Target, acetolactate synthase from Enterovibrio (possibly a single domain): MSQSHTLLINADDKPELLERLLRIVRHRGFRLTSLDMHHSDNGNAVEITLAVQSDRPVSNLQTQLDKLWDVSRVRLLPQEQQ

Starting antibody Fv: VH: EVQLQESGPSLVKPSQTLSLTCSVTGDSVTNQKWSWIRKFPGNKLEYMGYINTLGGTNYHPSLKSRISITRDTSKNQYYLQLNSVTTEDTATYYCASGSLDVWGAGTTVTVSS VL: DIVLTQSPATLSVTPGDSVSLSCRASQSVESGFHWYQQKSHESPRLLIKYISQSASGIPSRFSGSGSGTDFTLSINSVETEDFGMYFCQQRESSTPTFGGGTKLEIK

Structure prediction before any mutation:
């Protein structure tokens, strides 16, 4: 059964950051269901809230995103079950 | 403000293990990636590796067999361990934030008999 | 690994001159390209990130440009505090690498 997960991602404000992040989401077999991105303090960093669905363990996605040089933190937010 | 400070021995004998500590202030050691970089005599810089927010590591391929980067959240420190050193490991060692915008002052380590 | 080749190795200038430092990559670098300054007895200082973005607190006389394999750090009107070593770096691949450096010295 597919499950929903929400990730909070902190990263440098890199021009191609979002494109690379979304490419990883797709290649790892996660379906994007919502995306929210805001610049943080002084415009040098971004905070991304990413909601995804998959049959696969979300830890696979977390590990791959946390390998990106521009990403400083990947946090799995508490999951609300239906 | 994030500040980083290296500590450890300045002299290590060949074949021994080099162990360095980076003390982090102004941020939690679990809140971002943290790096080790070294500068050889002759001004050559080498990126050694990092530890990420999940405790995972990534190492320069040439060092992978002898390097270890770890952390201690209770002390807010992270560590470099480099096994089986030779004189070619003589360098100034820096800890730095993952984006390399904050660096420690560096500590010079000489590997000599 | 992506090899970065900096040129010239040494650049002798008079304060007030405008200069360009070159860095060439062995493979294309999309955006993960950075510049550092290191003065004697100091740690490296990030100047320019992601090709052309100034790091916090960096004077506007420093600028970066380039694409593909060719990258440039420009210093408009060199000041006496600018003398020292300059390193390029890529973090495009999983193995970050630095250039060999350019020494900026007084003529």
């Amino acid at each position: 059964m597919s499950q929903s997960h929400t990730l909070l991602i902190n990263a440098d404000d890199k021009p191609e950051l979002l494109e690379r992040l979304l490419r990883i989401v797709r290649h790892r077999g996660f379906r994007l269901t919502s995306l929210d991105m805001h610049h943080s303090d002084n415009g040098n960093a971004v905070e991304i809230t990413l909601a995804v669905q998959s049959d696969r363990p979300v830890s696979n996605l977390q590990t791959q995103l946390d390998k990106l040089w521009d990403v400083s933190r990947v946090r799995l937010l508490p999951q609300e079950q239906q | 403000e994030v500040q980083l400070q290296e500590s450890g021995p300045s002299l290590v004998k060949p074949s021994q293990t080099l162990s360095l500590t980076c003390s982090v202030t102004g941020d939690s050691v679990t809140n971002q990636k943290w790096s080790w970089i070294r500068k050889f005599p002759g001004n050559k810089l080498e990126y050694m590796g990092y530890i990420n927010t999940l405790g995972g590591t990534n190492y320069h391929p040439s060092l992978k067999s002898r390097i270890s980067i770890t952390r201690d959240t209770s002390k807010n420190q992270y560590y470099l361990q480099l096994n089986s050193v030779t004189t070619e490991d003589t360098a100034t060692y820096y800890c730095a934030s993952g984006s390399l915008d904050v660096w420690g002052a560096g500590t010079t380590v000489t590997v000599s008999s | 690994d992506i090899v970065l080749t900096q040129s010239p190795a040494t650049l002798s200038v008079t304060p007030g001159d405008s200069v360009s430092l070159s860095c060439r990559a062995s493979q294309s670098v999309e955006s993960g390209f950075h510049w550092y300054q290191q003065k004697s007895h100091e740690s490296p200082r990030l100047l320019i990130k992601y090709i052309s973005q100034s790091a916090s607190g960096i004077p506007s006389r420093f600028s970066g440009s380039g694409s593909g394999t060719d990258f440039t750090l420009s210093i408009n009107s060199v000041e006496t505090e600018d003398f020292g070593m300059y390193f390029c770096q890529q973090r495009e691949s999983s193995t970050p690498t630095f250039g060999g450096g350019t020494k900026l010295e007084i003529k």

Binder residues carry H: or L: for the heavy or light chain, target residues have no prefix, and numbering is sequential along each chain. The site includes two target loops, D13 to P15 and L68 to V71, along with helical E16, R20, Q62, D66 and K67 and strand residues D12 and R73. The heavy chain starts on the D66 side, the light chain faces D12 through R20, and both reach W69. All structures and binding outcomes here are computed, not measured.

Round 1 tests L:R91K in CDR-L3, where the arginine rests against W69. The variant is predicted to bind the target worse than the starting design, which remains the incumbent. No reliable pose emerges to explain why, though lysine may lack the broad, flat surface that arginine can offer an aromatic ring.

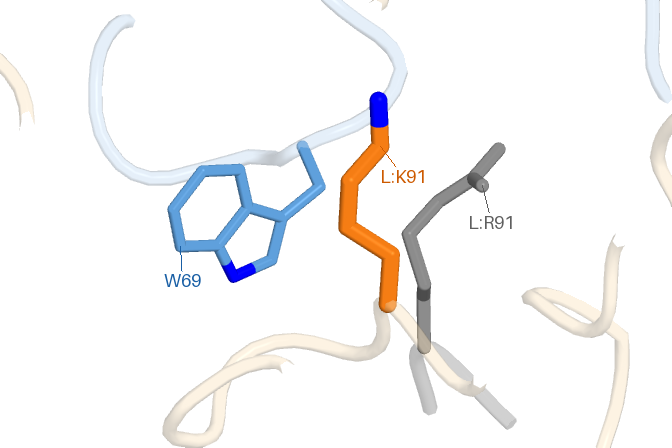
L:R91K beside W69, with the old side chain gray, the new one orange and target residues blue. In every panel, a dashed line is a polar contact in that particular model; the description keeps to bonds found in a majority of the models.

Round 2 considers H:T53S in CDR-H2, where threonine lies against R73. Predicted affinity is raised, and the variant becomes the incumbent. Serine keeps the R73 contact and adds a hydrogen bond to D66, while L:K49 gains one to the N44 backbone. Dropping the methyl group plausibly lets the hydroxyl turn toward the carboxylate.

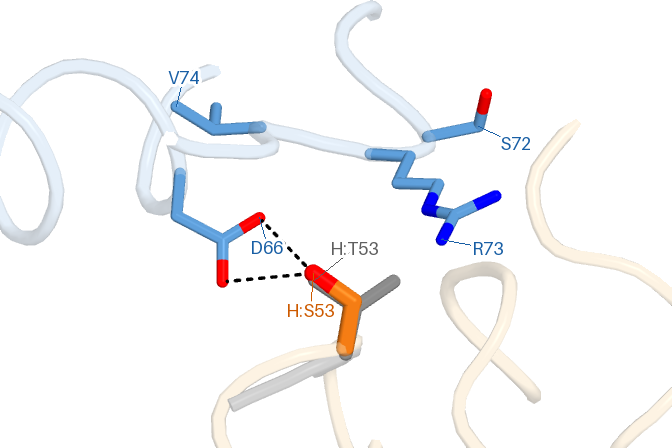
H:T53S with D66, S72, R73 and V74.

Round 3 combines H:N52R/L:Y50K. The CDR-H2 asparagine touches and hydrogen-bonds to D66; the CDR-L2 tyrosine does the same with D12 and D70 and also lies against K14 and P15. Should both substitutions be made, recognition is expected to deteriorate sharply, so neither is kept. The complex cannot be modelled with confidence, and this round cannot apportion the loss.

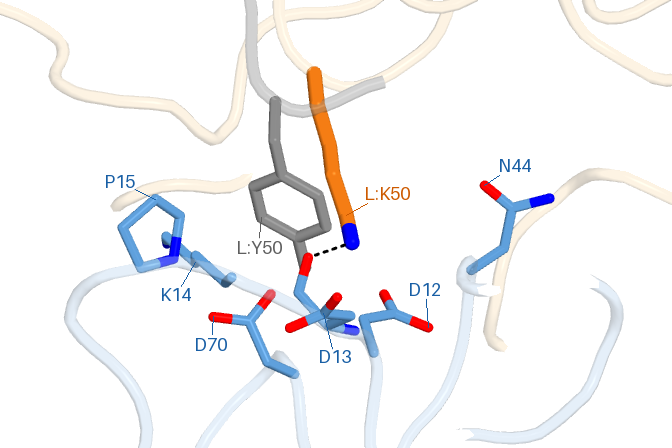
L:Y50K among D12, K14, P15 and D70.

Round 4 makes L:E92K in CDR-L3, where the glutamate forms a salt bridge with R20 while sitting near the similarly charged E16. In terms of predicted binding, this is a long step backward, and the incumbent stands. There is no dependable pose, but reversing the charge likely turns attraction to R20 into repulsion, outweighing any relief near E16.

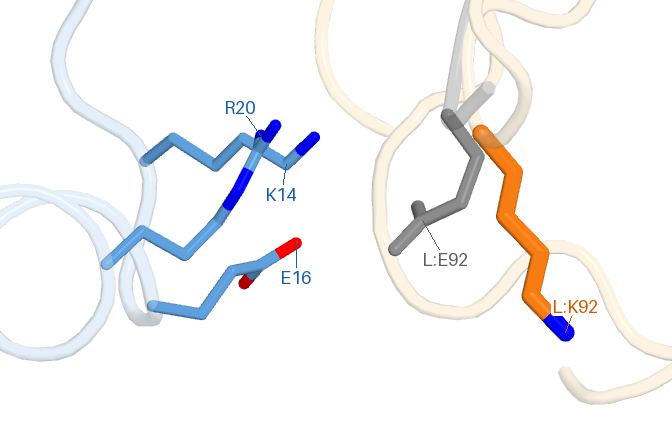
L:E92K with K14, E16 and R20.

Round 5 pairs L:E30S/L:R91K. In CDR-L1, L:E30 pairs with R20 and presses against E16 despite their shared charge; L:R91, in the current incumbent, forms salt bridges with D12 and D70. Entry note: the variant is computed to bind far less tightly and is dropped. Its placement is uncertain. L:R91K was already unfavorable alone in the starting design, and losing a partner for R20 may add to the cost.

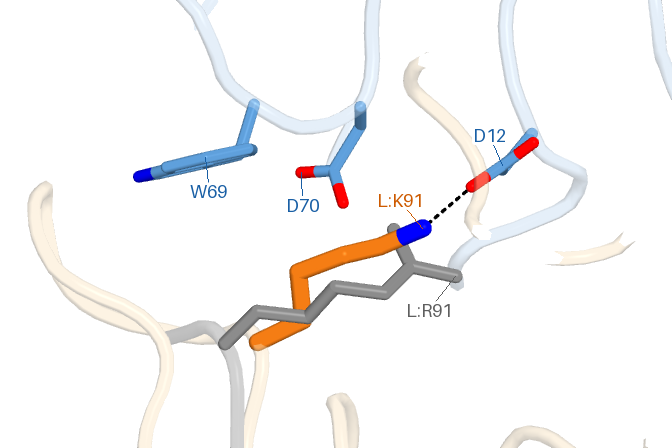
L:R91K with D12, W69 and D70.

Round 6 evaluates L:Q53R/L:R91S. The CDR-L2 glutamine hydrogen-bonds to the D13 backbone, and L:R91 pairs with D12 and D70. This binder is predicted to bind more strongly, and both substitutions carry forward.

L:R53 keeps the backbone bond, lies against D13 and N44, and hydrogen-bonds to N44, while L:S91 touches W69. Elsewhere, hydrogen bonds appear between H:Y50 and the K67 backbone and between the L:S31 backbone and E16. H:Y50 leaves W69, and the bonds from H:N52 to D66 and L:K49 to N44 disappear. The longer reach of L:R53 may help, as may a small neighbor for W69, but neither is isolated. The L:R91 salt bridges are evidently dispensable in this combination.

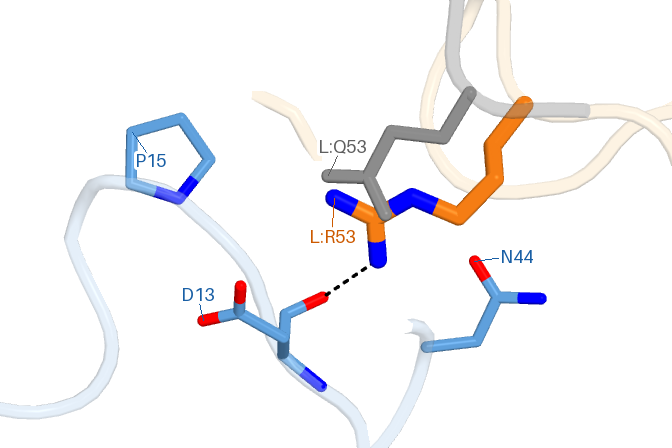
L:Q53R with D13, P15 and N44.

Round 7 tests L:Y50L. The tyrosine lies against D12, K14 and D70 and hydrogen-bonds to both aspartates. The variant is predicted to bind the target far worse and is set aside. Leucine retains only the K14 contact. Salt bridges form from L:R53 to D13 and L:E92 to K14, but backbone hydrogen bonds between H:K33 and D66 and between L:S31 and E16 are lost. An aliphatic side chain apparently cannot replace a ring whose hydroxyl reaches the aspartates.

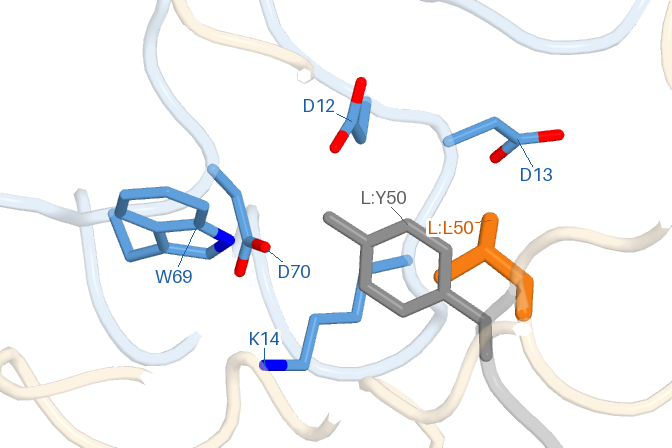
L:Y50L with D12, K14, W69 and D70.

Round 8 considers H:L54G/H:L100P. The first leucine, in CDR-H2, covers Q62 and D66; the second, in CDR-H3, touches W69. Modelled affinity is greatly lowered, and the incumbent stays. H:G54 hydrogen-bonds to D66 through its backbone, while H:P100 makes no lasting contact. H:K33 and H:Y50 settle against W69 and H:S99 bonds to D12, but H:K33 loses its bond to the D66 backbone. Lost leucine packing or a proline-distorted loop could each be responsible.

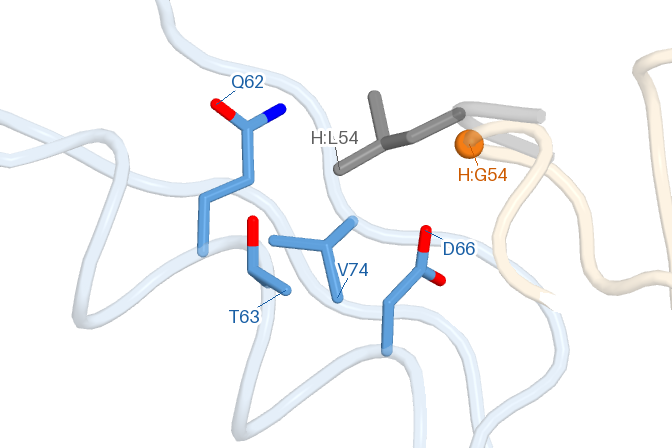
H:L54G with Q62, T63, D66 and V74.

Round 9 combines H:Y50N/H:S53G in CDR-H2. This tyrosine hydrogen-bonds to the K67 backbone, and the serine bonds to D66 and touches R73. With both substitutions made, recognition is expected to improve, and the pair enters the incumbent. H:N50 has no persistent target contact and H:G53 only grazes D66, so the contacts do not explain the gain.

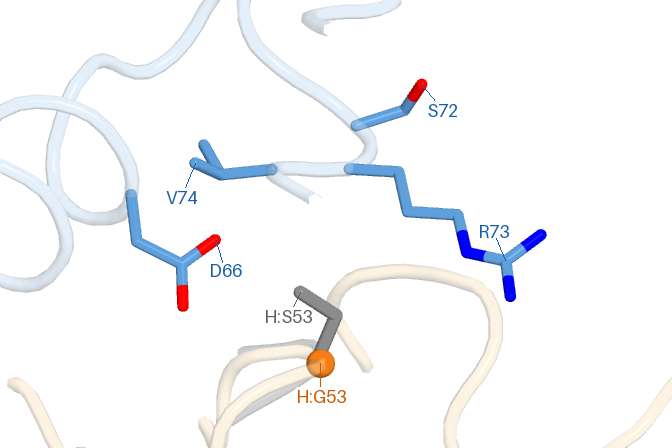
H:S53G with D66, S72, R73 and V74.

Round 10 makes H:G98E in CDR-H3, where glycine just brushes W69. For predicted binding, this is a large step backward, and glycine stays. The glutamate lies against S72, and H:L54 loses its packing against D66. A charged side chain in this space may be poorly solvated or may nudge the heavy chain out of position.

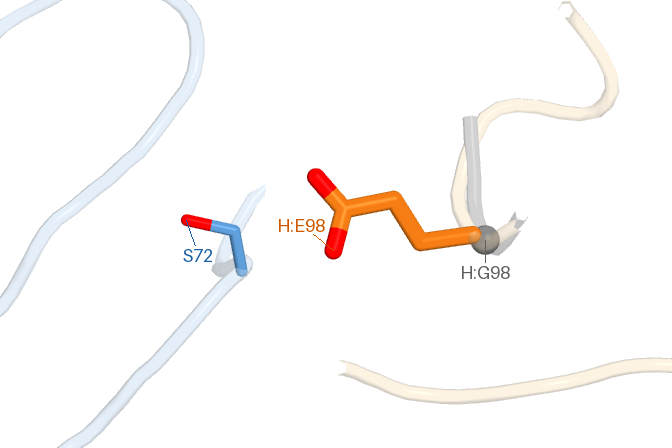
H:G98E beside S72.

Round 11 takes L:Y50K alone, replacing the ring that contacts K14 and hydrogen-bonds to D12 and D70. Entry note: the variant is predicted to bind much less tightly and is not retained. No trustworthy pose results. A positive charge near the aspartates seems a poor replacement for the tyrosine's shape, and this substitution could by itself account for round 3.

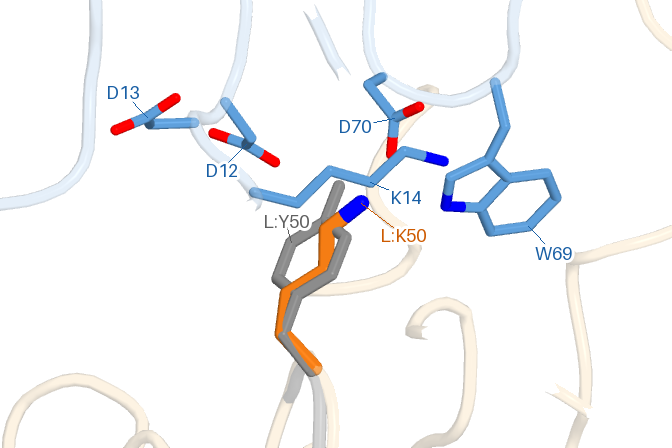
L:Y50K laid onto the earlier design's pose, with D12, K14, W69 and D70.

Round 12 evaluates H:G53P/H:N58R, at CDR-H2 positions that lightly touch D66 and K67, respectively. This binder is computed to bind far more weakly, leaving the incumbent in place. Proline only skims D66 and S72, while arginine comes up against the positive K67. Charge repulsion is a plausible cause, although a proline-constrained backbone may also contribute.

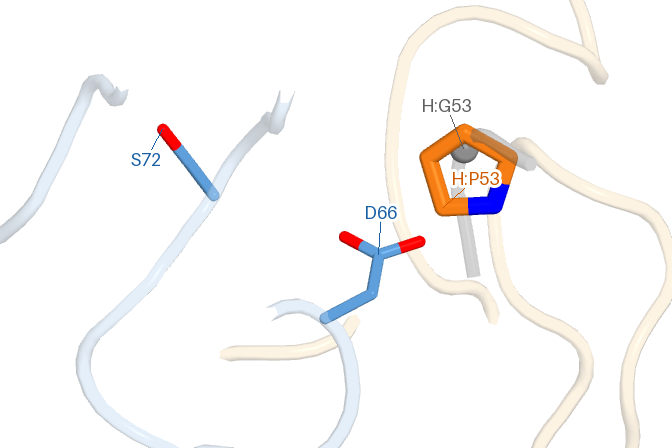
H:G53P with D66 and S72.

Round 13 tests H:G53S, where the glycine makes only marginal contact with D66. The variant is predicted to bind the target better and becomes the incumbent. Serine hydrogen-bonds to D66 through both side chain and backbone and again meets R73, which likely explains the gain. The design now differs from the round 6 incumbent only by H:Y50N, so that substitution appears to have driven round 9 despite the loss of serine.

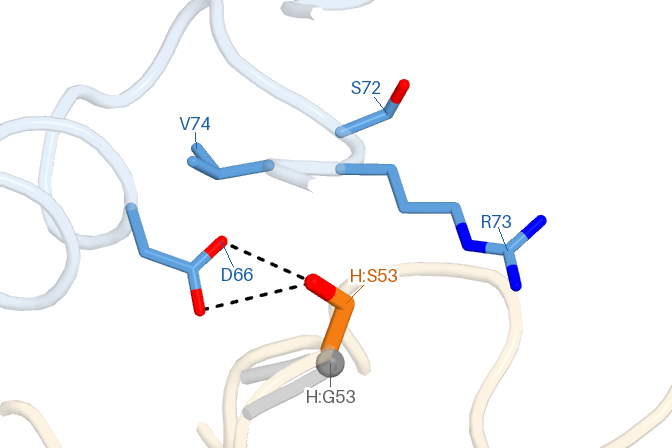
H:G53S with D66, S72, R73 and V74.

Round 14 considers L:E30S alone, replacing the glutamate that sits against E16 and pairs with R20. Relative to the incumbent, predicted affinity is lowered, so glutamate stays. Serine scarcely reaches E16, and hydrogen bonds from the L:S31 backbone to E16 and from L:R53 to N44 are lost. The salt bridge and packing seem worth more than relief from the neighboring negative charge.

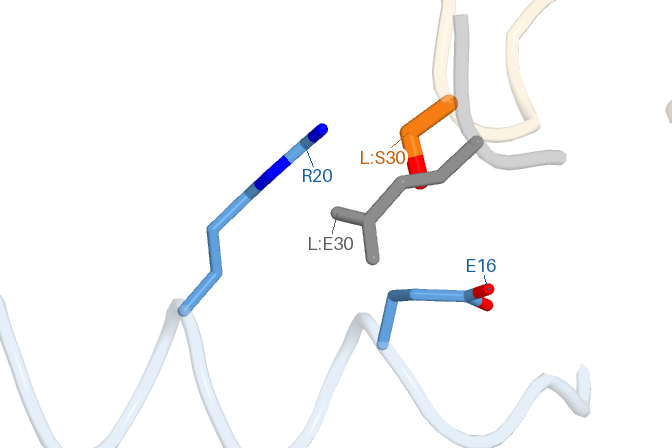
L:E30S with E16 and R20.

Round 15 makes L:Y50W. Here the tyrosine rests on D12, K14 and D70 and hydrogen-bonds to D70. Should tryptophan take its place, recognition is expected to deteriorate severely, and the incumbent is kept. The larger ring contacts D12, D13 and K14 but not D70. H:S53 gains a bond to the V74 backbone, while L:R53 loses packing with N44 and L:Q89 with W69. Aromatic character alone appears insufficient.

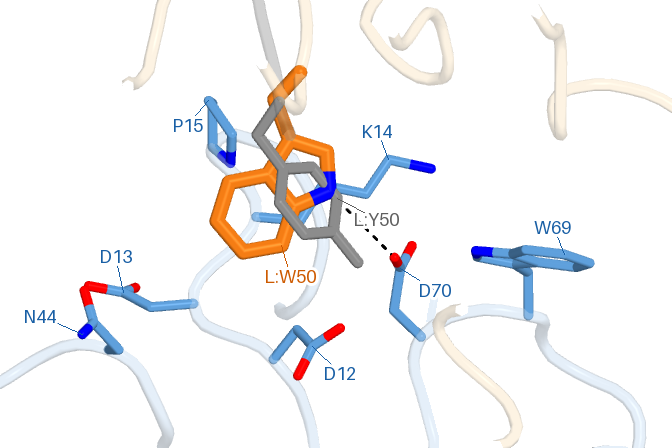
L:Y50W with D12, D13, K14, N44 and D70.

Round 16 tries L:Y50M, replacing the same tyrosine against D12, K14 and D70. In terms of modelled binding, this is a major step backward, and it is not carried on. Methionine touches only K14. H:Q32 and H:K33 gain contacts with S72 and L:R53 pairs with D13, but H:K33 loses its D66 bond and W69 contact, and L:E30 no longer rests on E16. As with leucine, the likely problem is that the side chain engages neither D12 nor D70.

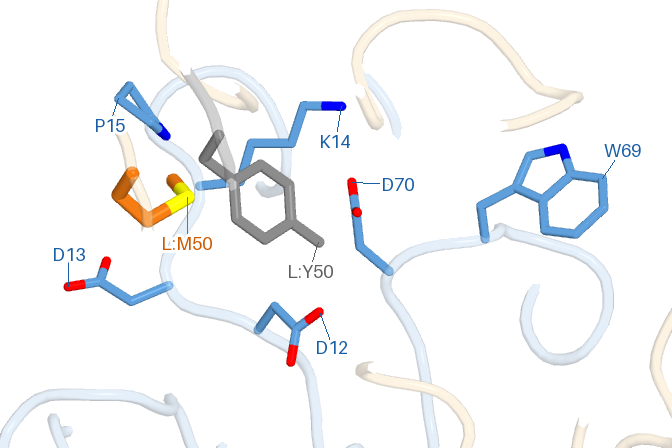
L:Y50M with D12, D13, K14 and D70.

Round 17 tests H:T57S in CDR-H2, where threonine is just within reach of K67. Entry note: the variant is predicted to bind about as tightly as the incumbent, which is retained. Serine has no consistent target contact. H:K33 trades its W69 contact for a backbone bond with S72, and H:S53 and H:L54 pick up V74. The methyl group seems to matter little at this peripheral position.

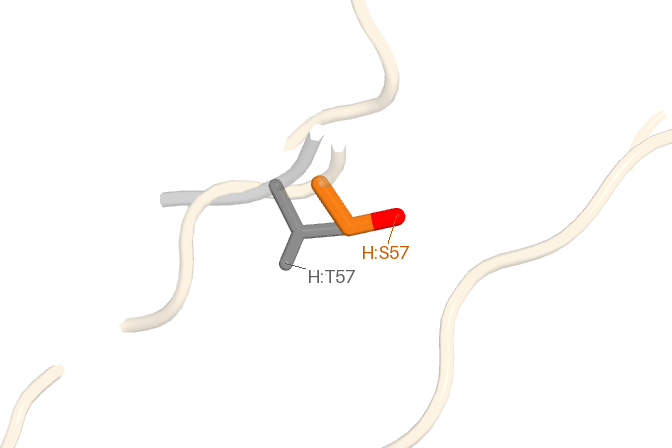
H:T57S, with no target residue near enough to draw.

The best design overall is the round 13 incumbent, carrying H:Y50N/H:T53S/L:Q53R/L:R91S. It is predicted to bind far better than the start, and its interface is modelled with confidence.

Final sequence: VH: EVQLQESGPSLVKPSQTLSLTCSVTGDSVTNQKWSWIRKFPGNKLEYMGNINSLGGTNYHPSLKSRISITRDTSKNQYYLQLNSVTTEDTATYYCASGSLDVWGAGTTVTVSS VL: DIVLTQSPATLSVTPGDSVSLSCRASQSVESGFHWYQQKSHESPRLLIKYISRSASGIPSRFSGSGSGTDFTLSINSVETEDFGMYFCQQSESSTPTFGGGTKLEIK

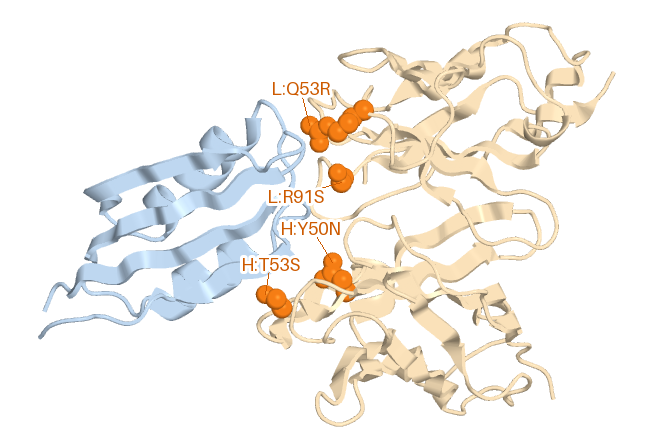
The whole final complex, with the target pale blue, the binder pale orange and side chains that differ from the start as orange spheres.

On the light chain, the predictions favor tyrosine at L:50, lying across D12, K14 and D70 with its hydroxyl bonded to D70. They favor glutamates at L:30 and L:92 to pair with R20, even with E16 nearby. Arginine at L:53, reaching D13 and N44, and serine at L:91, beside W69, are supported as a pair.

On the heavy chain, they favor serine over threonine or glycine at H:53, as a small hydrogen-bonding partner for D66, and asparagine over tyrosine at H:50, for reasons the contacts leave open. The modelled interface also has H:K33 bonding to the backbone of D66, L68 and V71, H:L54 covering Q62 and D66, and H:K33, H:Y47, H:L100, L:Q89 and L:P96 surrounding W69, though none of these is varied alone.

The predictions argue against leucine, methionine, lysine or tryptophan at L:50, lysine at L:91 or L:92, serine at L:30, and glutamate in place of H:G98. They also disfavor the pairs H:L54G/H:L100P and H:G53P/H:N58R, which combine a loop proline with lost packing or with a positive charge beside K67.